Side-chain recognition in a nanobody against a bacterial glutaredoxin

The target was a glutaredoxin from a Spirochaetota bacterium, possibly one domain of a larger protein. The binder was a nanobody, numbered here sequentially rather than by an antibody scheme.

Target sequence: MEQSTFDINEITYYKSKICPKCIPASRFLKKLKEDYPGVKVNEVEILFHMKVVKEAGIHSIPVIEAAGKRFYKAPTREEFLPLIGIKA

Starting nanobody: EVQLVESGGGLVQPGGSLRLSCAASGFTSSNDFIAWFRQAPGKEREGVSGIFTSTGAAYYADSVKGRFTISSDNAKNTVYLQMNSLRPEDTAVYYCARVGLKDFSDHGSFFLFYWGKGTLVTVSS

Predicted starting complex, target first:
Amino acid sequence: MEQSTFDINEITYYKSKICPKCIPASRFLKKLKEDYPGVKVNEVEILFHMKVVKEAGIHSIPVIEAAGKRFYKAPTREEFLPLIGIKA
Amino acid sequence: EVQLVESGGGLVQPGGSLRLSCAASGFTSSNDFIAWFRQAPGKEREGVSGIFTSTGAAYYADSVKGRFTISSDNAKNTVYLQMNSLRPEDTAVYYCARVGLKDFSDHGSFFLFYWGKGTLVTVSS
Repeated sequence: MEQSTFDINEITYYKSKICPKCIPASRFLKKLKEDYPGVKVNEVEILFHMKVVKEAGIHSIPVIEAAGKRFYKAPTREEFLPLIGIKA
Repeated sequence: EVQLVESGGGLVQPGGSLRLSCAASGFTSSNDFIAWFRQAPGKEREGVSGIFTSTGAAYYADSVKGRFTISSDNAKNTVYLQMNSLRPEDTAVYYCARVGLKDFSDHGSFFLFYWGKGTLVTVSS
């Protein structure tokens, strides 16, 4: 486990199995979890959670959310890791 | 244009079974994603199960896993939802839909639904 003295923010990932444009975001998060096993990703398959999607204001997928910031495609590690408390 | 007709709804006692059918026309078996949704009174329409008709890969909401089975008969252009161990909370209008995508950018999409008219399932003593 990569251990840090910083708080690691939870990641929420809005996506769908039927969405090809979600694939790069899914790969980014898979690799992130492999490299930093302590990272938690709350994956939301929006097909089954339409109320949550409406309440969260999701109008396009993929969406990766951490520390109140939303990314509409795979972010770079340089911009993302600091948001979740990991040194880039 | 895809046209979808649901059938098989009805009244059943708790613990009973029903099989819903979704007969489709105007689509190929290739790359179609057909899904069942349900809407209980006063609630949002929610996804229940879906299937890629080309591969048979099936997906389920947690609330129905182990009780519901989705399947496709591509020769008949029909998707089925076998509902077992039915509970009162399964009471809803069940809709089948072809679920497509609308592109919003090079990086993002959202659902485009082609809905059937629905079939009522009532689970009551």

The site on the target comprised a largely hydrophobic helical face from I46 to K54, the segment K17 to K21, a loop from I58 to P62, and Y72 and K73. Every structure and outcome here was a model's prediction, not an experimental finding. Each mutant was built from and compared with the working design, the best one up to that point.

1. Checked in silico, Y59D+F111N+F113L looked like a large downgrade. Binder Y59, in CDR2, had rested on target K17 and F48, and F111, in CDR3, on target S16, I18, I46, L47 and M50. No reliable pose emerged, perhaps because small polar groups could not replace these rings.

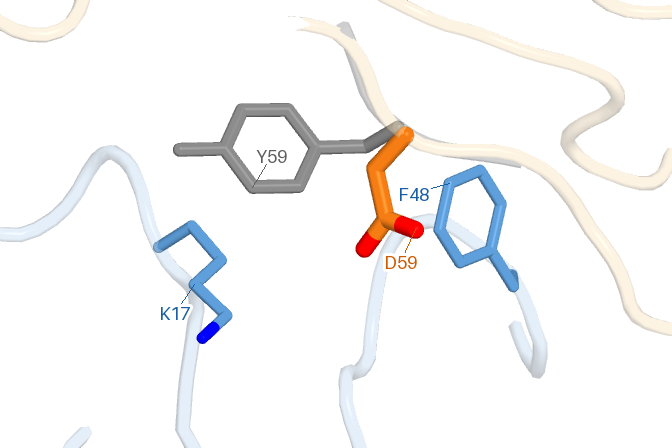
Y59D on the earlier pose near target K17 and F48, with the old side chain gray, the new orange and target residues blue. These views use one predicted model apiece and draw its polar contacts as dashes; the text follows the consensus of the predictions, so the two can differ.

2. The F52Y+S109K+F111S mutant was predicted to bind much less tightly than the working design. Its placement was uncertain. Binder F52 had touched target I18 and S109 had made a backbone hydrogen bond with target I61, but losing the F111 ring was again a plausible cause.

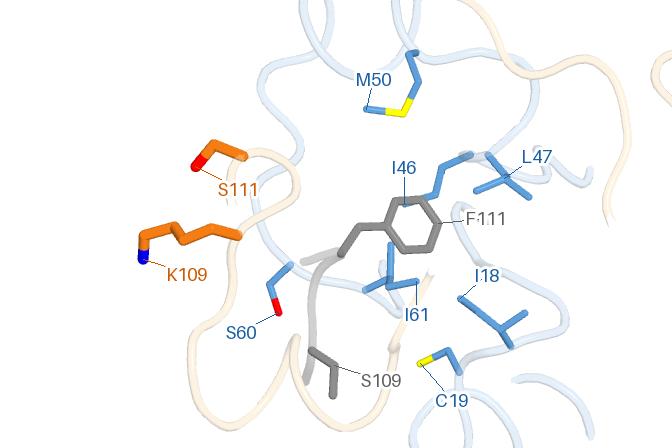
F111S and S109K on the earlier pose, near target I18, L47 and I61.

3. For A57R+D103P+F110R, binding was expected to match the working design's, which was kept. Binder position 57 made no lasting contact, and proline gave up the D103 salt bridge to target K21. R110 exchanged packing on target I46, V53, H59 and S60 for a hydrogen bond to the H59 backbone. Neither the salt bridge nor this ring appeared essential.

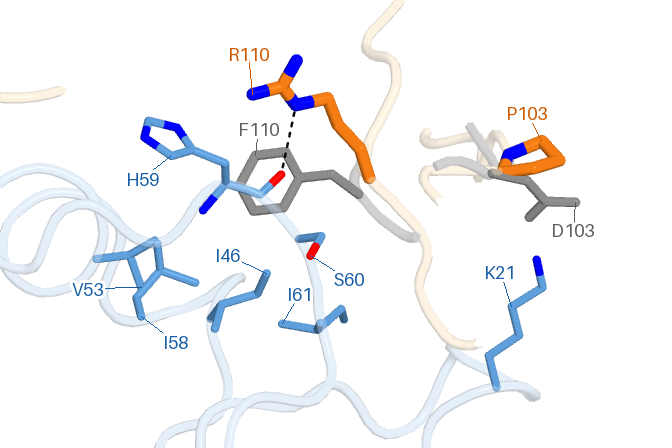
F110R and D103P with target K21, I46, V53 and H59.

4. In silico, F33L+S105Q+F110Y looked like a major step back. Leucine at CDR1 position 33 kept target I18 but lost L47, and Q105 lost the serine's backbone hydrogen bond to target K21. Y110 retained only target S60, suggesting that its hydroxyl suited the nonpolar patch poorly.

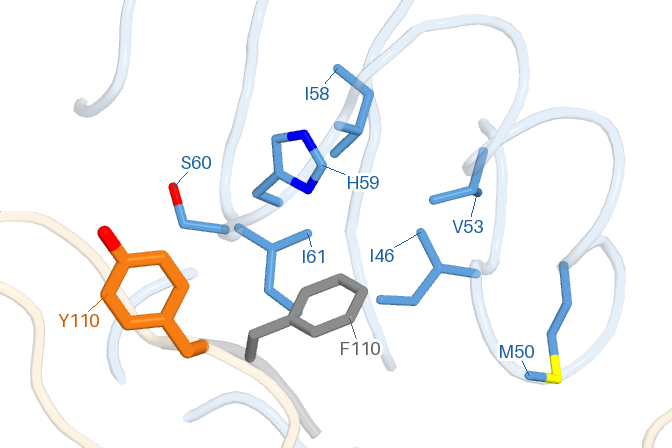
F110Y with target I46, V53 and S60.

5. The F104L+F111R+F113M mutant was predicted to bind far less tightly. Binder F104 and F113 had only grazed the target, so a charge at the hydrophobic F111 position was the likeliest culprit, although no dependable pose was available to show it.

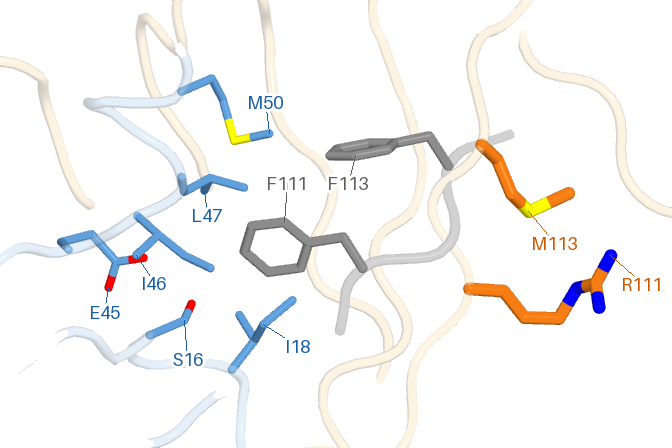
F111R and F113M on the earlier pose, near target I18, I46 and L47.

6. For F33H+D103E+S109G, expected binding was much weaker. The binder's more polar H33 kept target I18 but not L47. E103 preserved the charge without the salt bridge to target K21, and G109 lost the backbone bond to target I61.

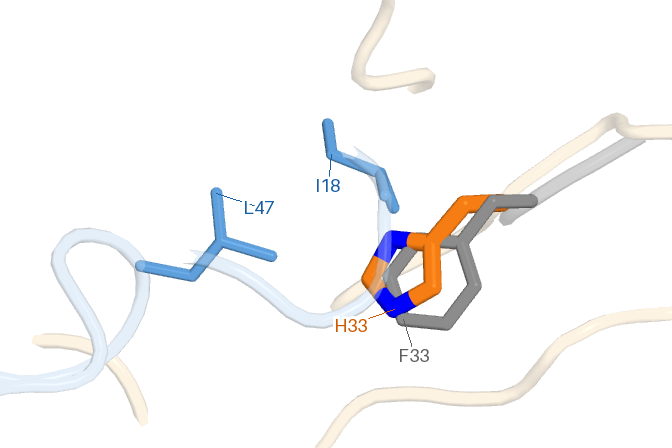
F33H with target I18 and L47.

7. Checked in silico, D103Q+H107Q+G108V looked like a downgrade. Binder Q107 left target K73 and hydrogen-bonded to S60 and the backbone of P62 and Y72, while V108 packed on target C19 and K21. These gains apparently did not offset the loss of two salt bridges, from binder D103 and E44, and of packing on target L47 and F48.

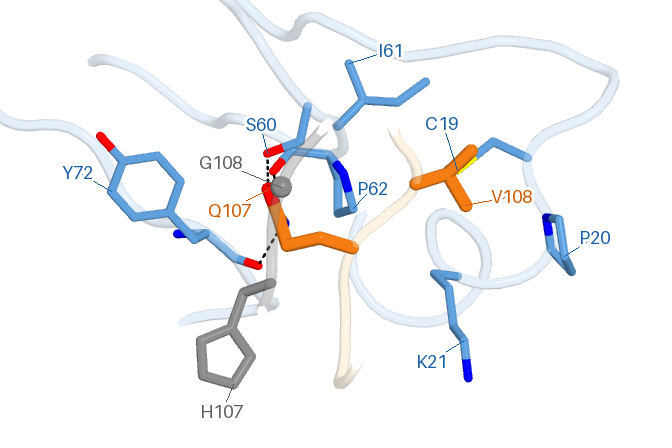
H107Q and G108V with target C19, K21, S60 and Y72, the old binder laid onto the new pose.

8. The F33P+S109I+F110Y mutant was predicted to bind much more weakly. Binder I109 kept the backbone bond and added packing on target C19 and K21. However, the pose shifted, P33 scarcely reached target I18, and Y110 lost target I46 and V53.

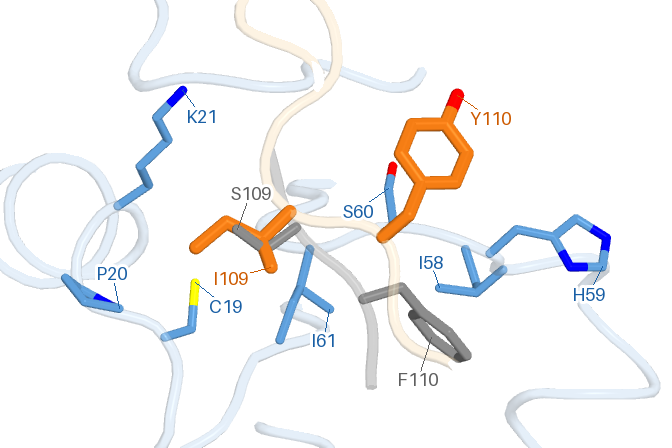
F110Y and S109I with target C19, K21, H59 and S60.

9. For F33W+S105R+F113L, expected binding fell sharply. No pose could be trusted. Tryptophan may have crowded target I18 and L47, and binder R105 would have brought positive charge near target K21.

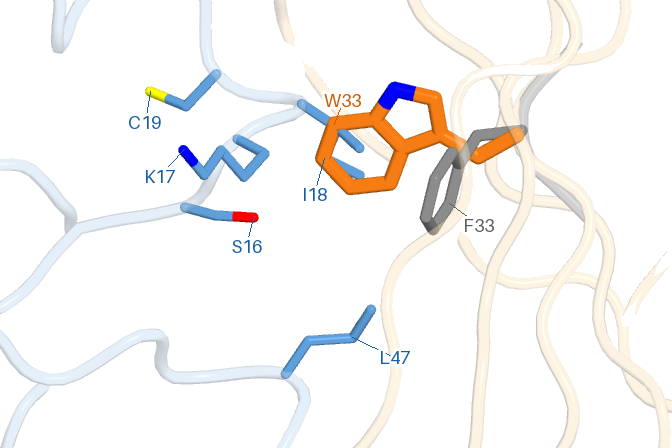
F33W on the earlier pose, near target I18 and L47.

10. In silico, L101I+G108I+S109Y looked like a severe setback. Binder L101 had packed on target I18, and G108 and S109 had lain beside target I61. Added bulk may have obstructed that close approach, but the pose was too uncertain to tell.

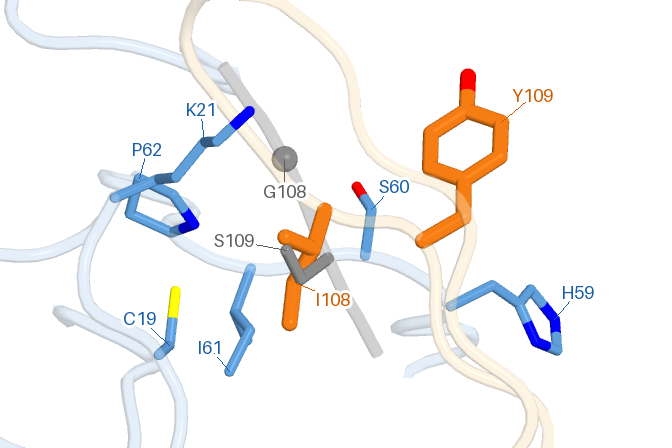
G108I and S109Y with target C19, K21 and I61.

11. The F33V+H107R+S109N mutant was predicted to bind far less tightly. Valine offered less surface to target I18 and L47, and arginine put a like charge where binder H107 had met target K73. With no convincing pose, both explanations remained conjecture.

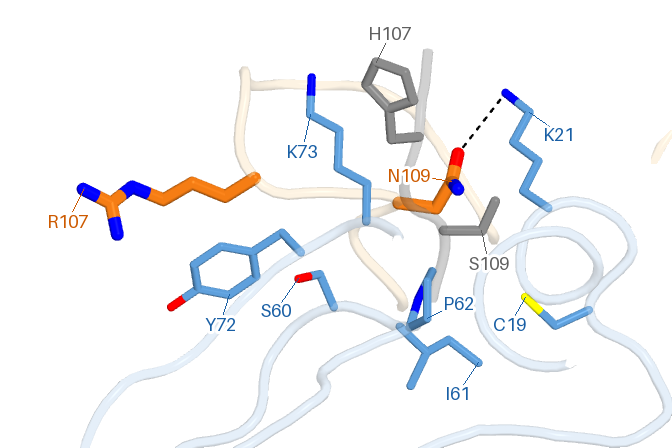
S109N and H107R with target I61, Y72 and K73.

12. For Y59F+S105M+S109E, binding was expected to be much weaker. Binder F59 still packed on target K17 and F48 without a hydroxyl. The damage more probably lay in CDR3, where M105 traded the bond to target K21 for packing on H59 and S60, and E109 lost hold of target I61.

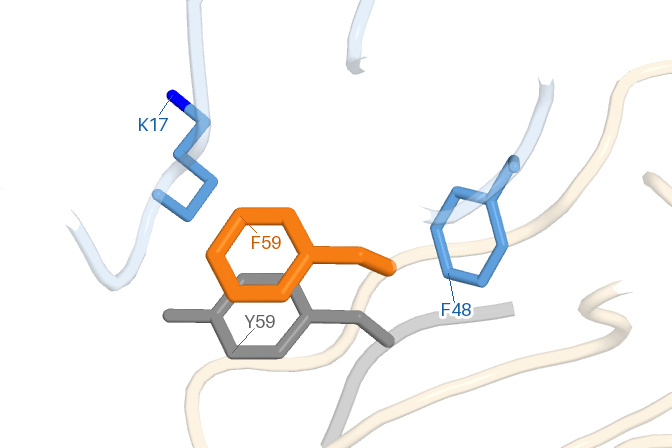
Y59F with target K17 and F48.

13. Checked in silico, F52I+D106E+G108Y looked like a step down. Binder I52 kept target I18, E106 gained a backbone bond to target K21, and Y108 packed on target S60 and Y72. Losses elsewhere, including packing on target I46 and F48 and the salt bridge to K54, may have outweighed these gains.

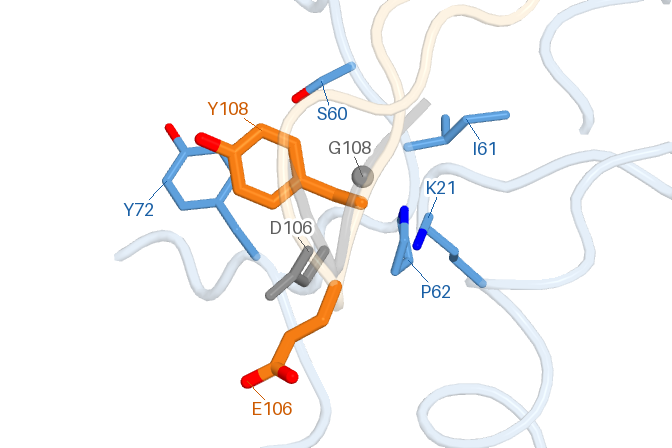
G108Y and D106E with target K21, S60 and Y72.

14. The L101V+F110W+F111Y mutant was predicted to bind much less tightly. Binder V101 still met target I18, and W110 covered target I46 and I58 through I61. Y111, however, had no stable contact, as if displaced by the larger neighbor or disfavored by its own hydroxyl.

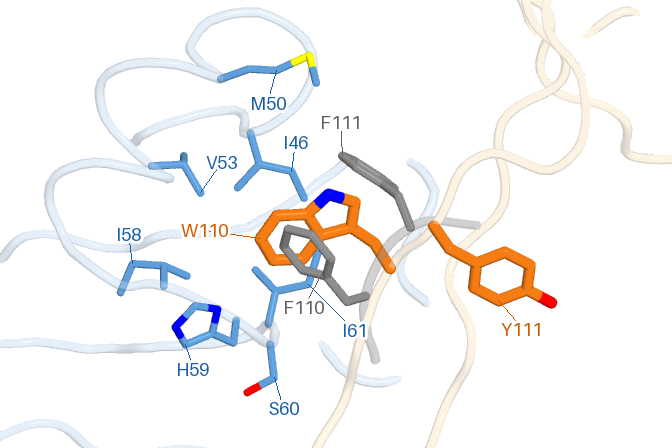
F110W and F111Y with target I46, M50 and I58 through I61.

15. For F52K+S105K+S109G, expected binding was far weaker. Binder G109 kept the backbone bond to target I61, but neither lysine engaged the target, so the former contacts with its I18 and K21 were lost. Repulsion from target K17 and K21 may have contributed.

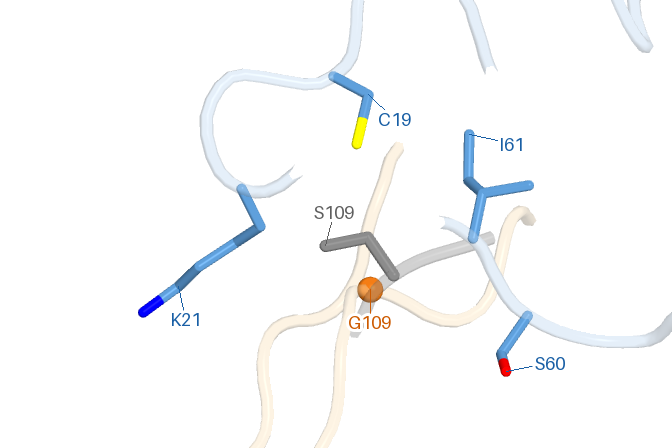
S109G with target C19, K21 and I61.

16. In silico, F52R+G108N+F110R looked like an upgrade, and it became the working design. Where glycine had only brushed the target, binder N108 hydrogen-bonded to target S60 and the backbone of I61, P62 and Y72. The arginines made just glancing contacts, R52 with target I18 and R110 with target H59. The compact amide, able to donate and accept hydrogen bonds, was the likeliest source of the gain, though it was not tested alone.

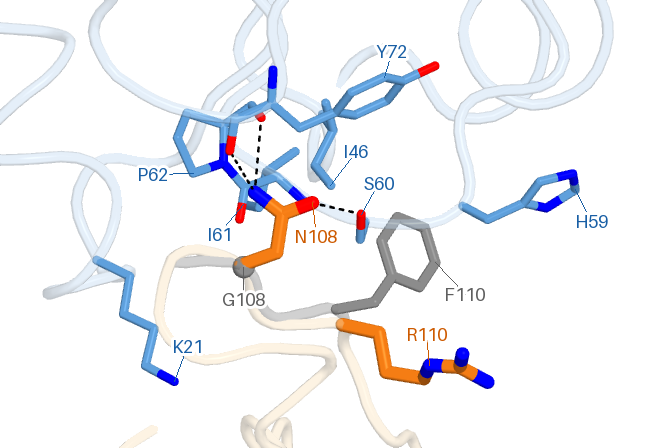
G108N and F110R with target H59, S60, I61, P62 and Y72.

17. The D103P+F104D+D106E mutant was predicted to bind more tightly still, and was carried forward. Binder P103 gave up the salt bridge to target K21, D104 shed the ring's packing on target S60, and E106 remained marginal. Binder V99 and L101 regained target I18, while F111 left it. Proline may have stiffened CDR3, but the direct contacts did not explain the gain.

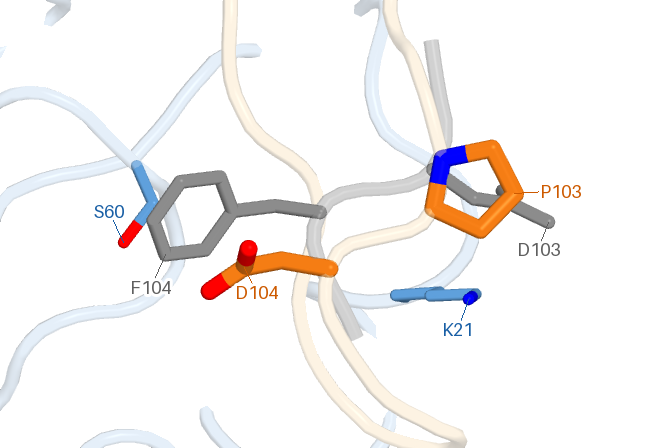
D103P and F104D with target K21 and S60.

18. For L101I+S109T+F111Y, binding was expected to be much weaker than the new working design's. Binder I101 lost the leucine's packing on target I18 and C19, while T109 kept the bond to target I61. F111 had by then settled on the patch once covered by F110. Tyrosine there bonded to the target I58 backbone but lost packing on V53 and I58 and the backbone bond with H59.

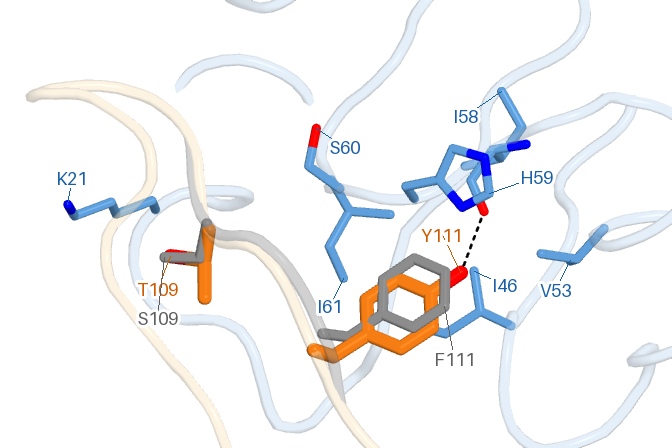
F111Y and S109T with target I46, V53, I58, H59 and I61.

The best design was mutant 17, carrying F52R+D103P+F104D+D106E+G108N+F110R. It had a confidently modelled interface and was predicted to bind better than the start.

Final nanobody: EVQLVESGGGLVQPGGSLRLSCAASGFTSSNDFIAWFRQAPGKEREGVSGIRTSTGAAYYADSVKGRFTISSDNAKNTVYLQMNSLRPEDTAVYYCARVGLKPDSEHNSRFLFYWGKGTLVTVSS

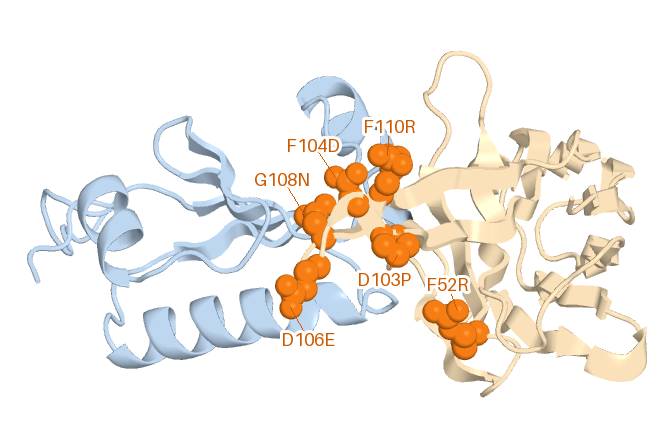
The final complex, target pale blue and binder pale orange, with side chains that differ from the start as orange spheres.

The predictions favored hydrophobic packing alongside hydrogen bonds to the target's backbone. Binder F111 covered target I46, V53 and I58 through I61, while F33, V99 and L101 shared target I18 and L47. Binder F37, F113 and W115 gathered on target M50. The polar anchors were a compact amide at binder 108, reaching target S60, I61, P62 and Y72, and serines at 105 and 109, making backbone bonds with target K21 and I61.

The salt bridge from binder 103 appeared dispensable, and arginine was tolerated at 52 and 110. The predictions argued against replacing F33, L101, S105, S109 or F111, even conservatively, and against hydrophobic bulk at 108 or a larger ring at 110. Because substitutions always came in threes, these preferences were inferred from recurring patterns rather than established one position at a time.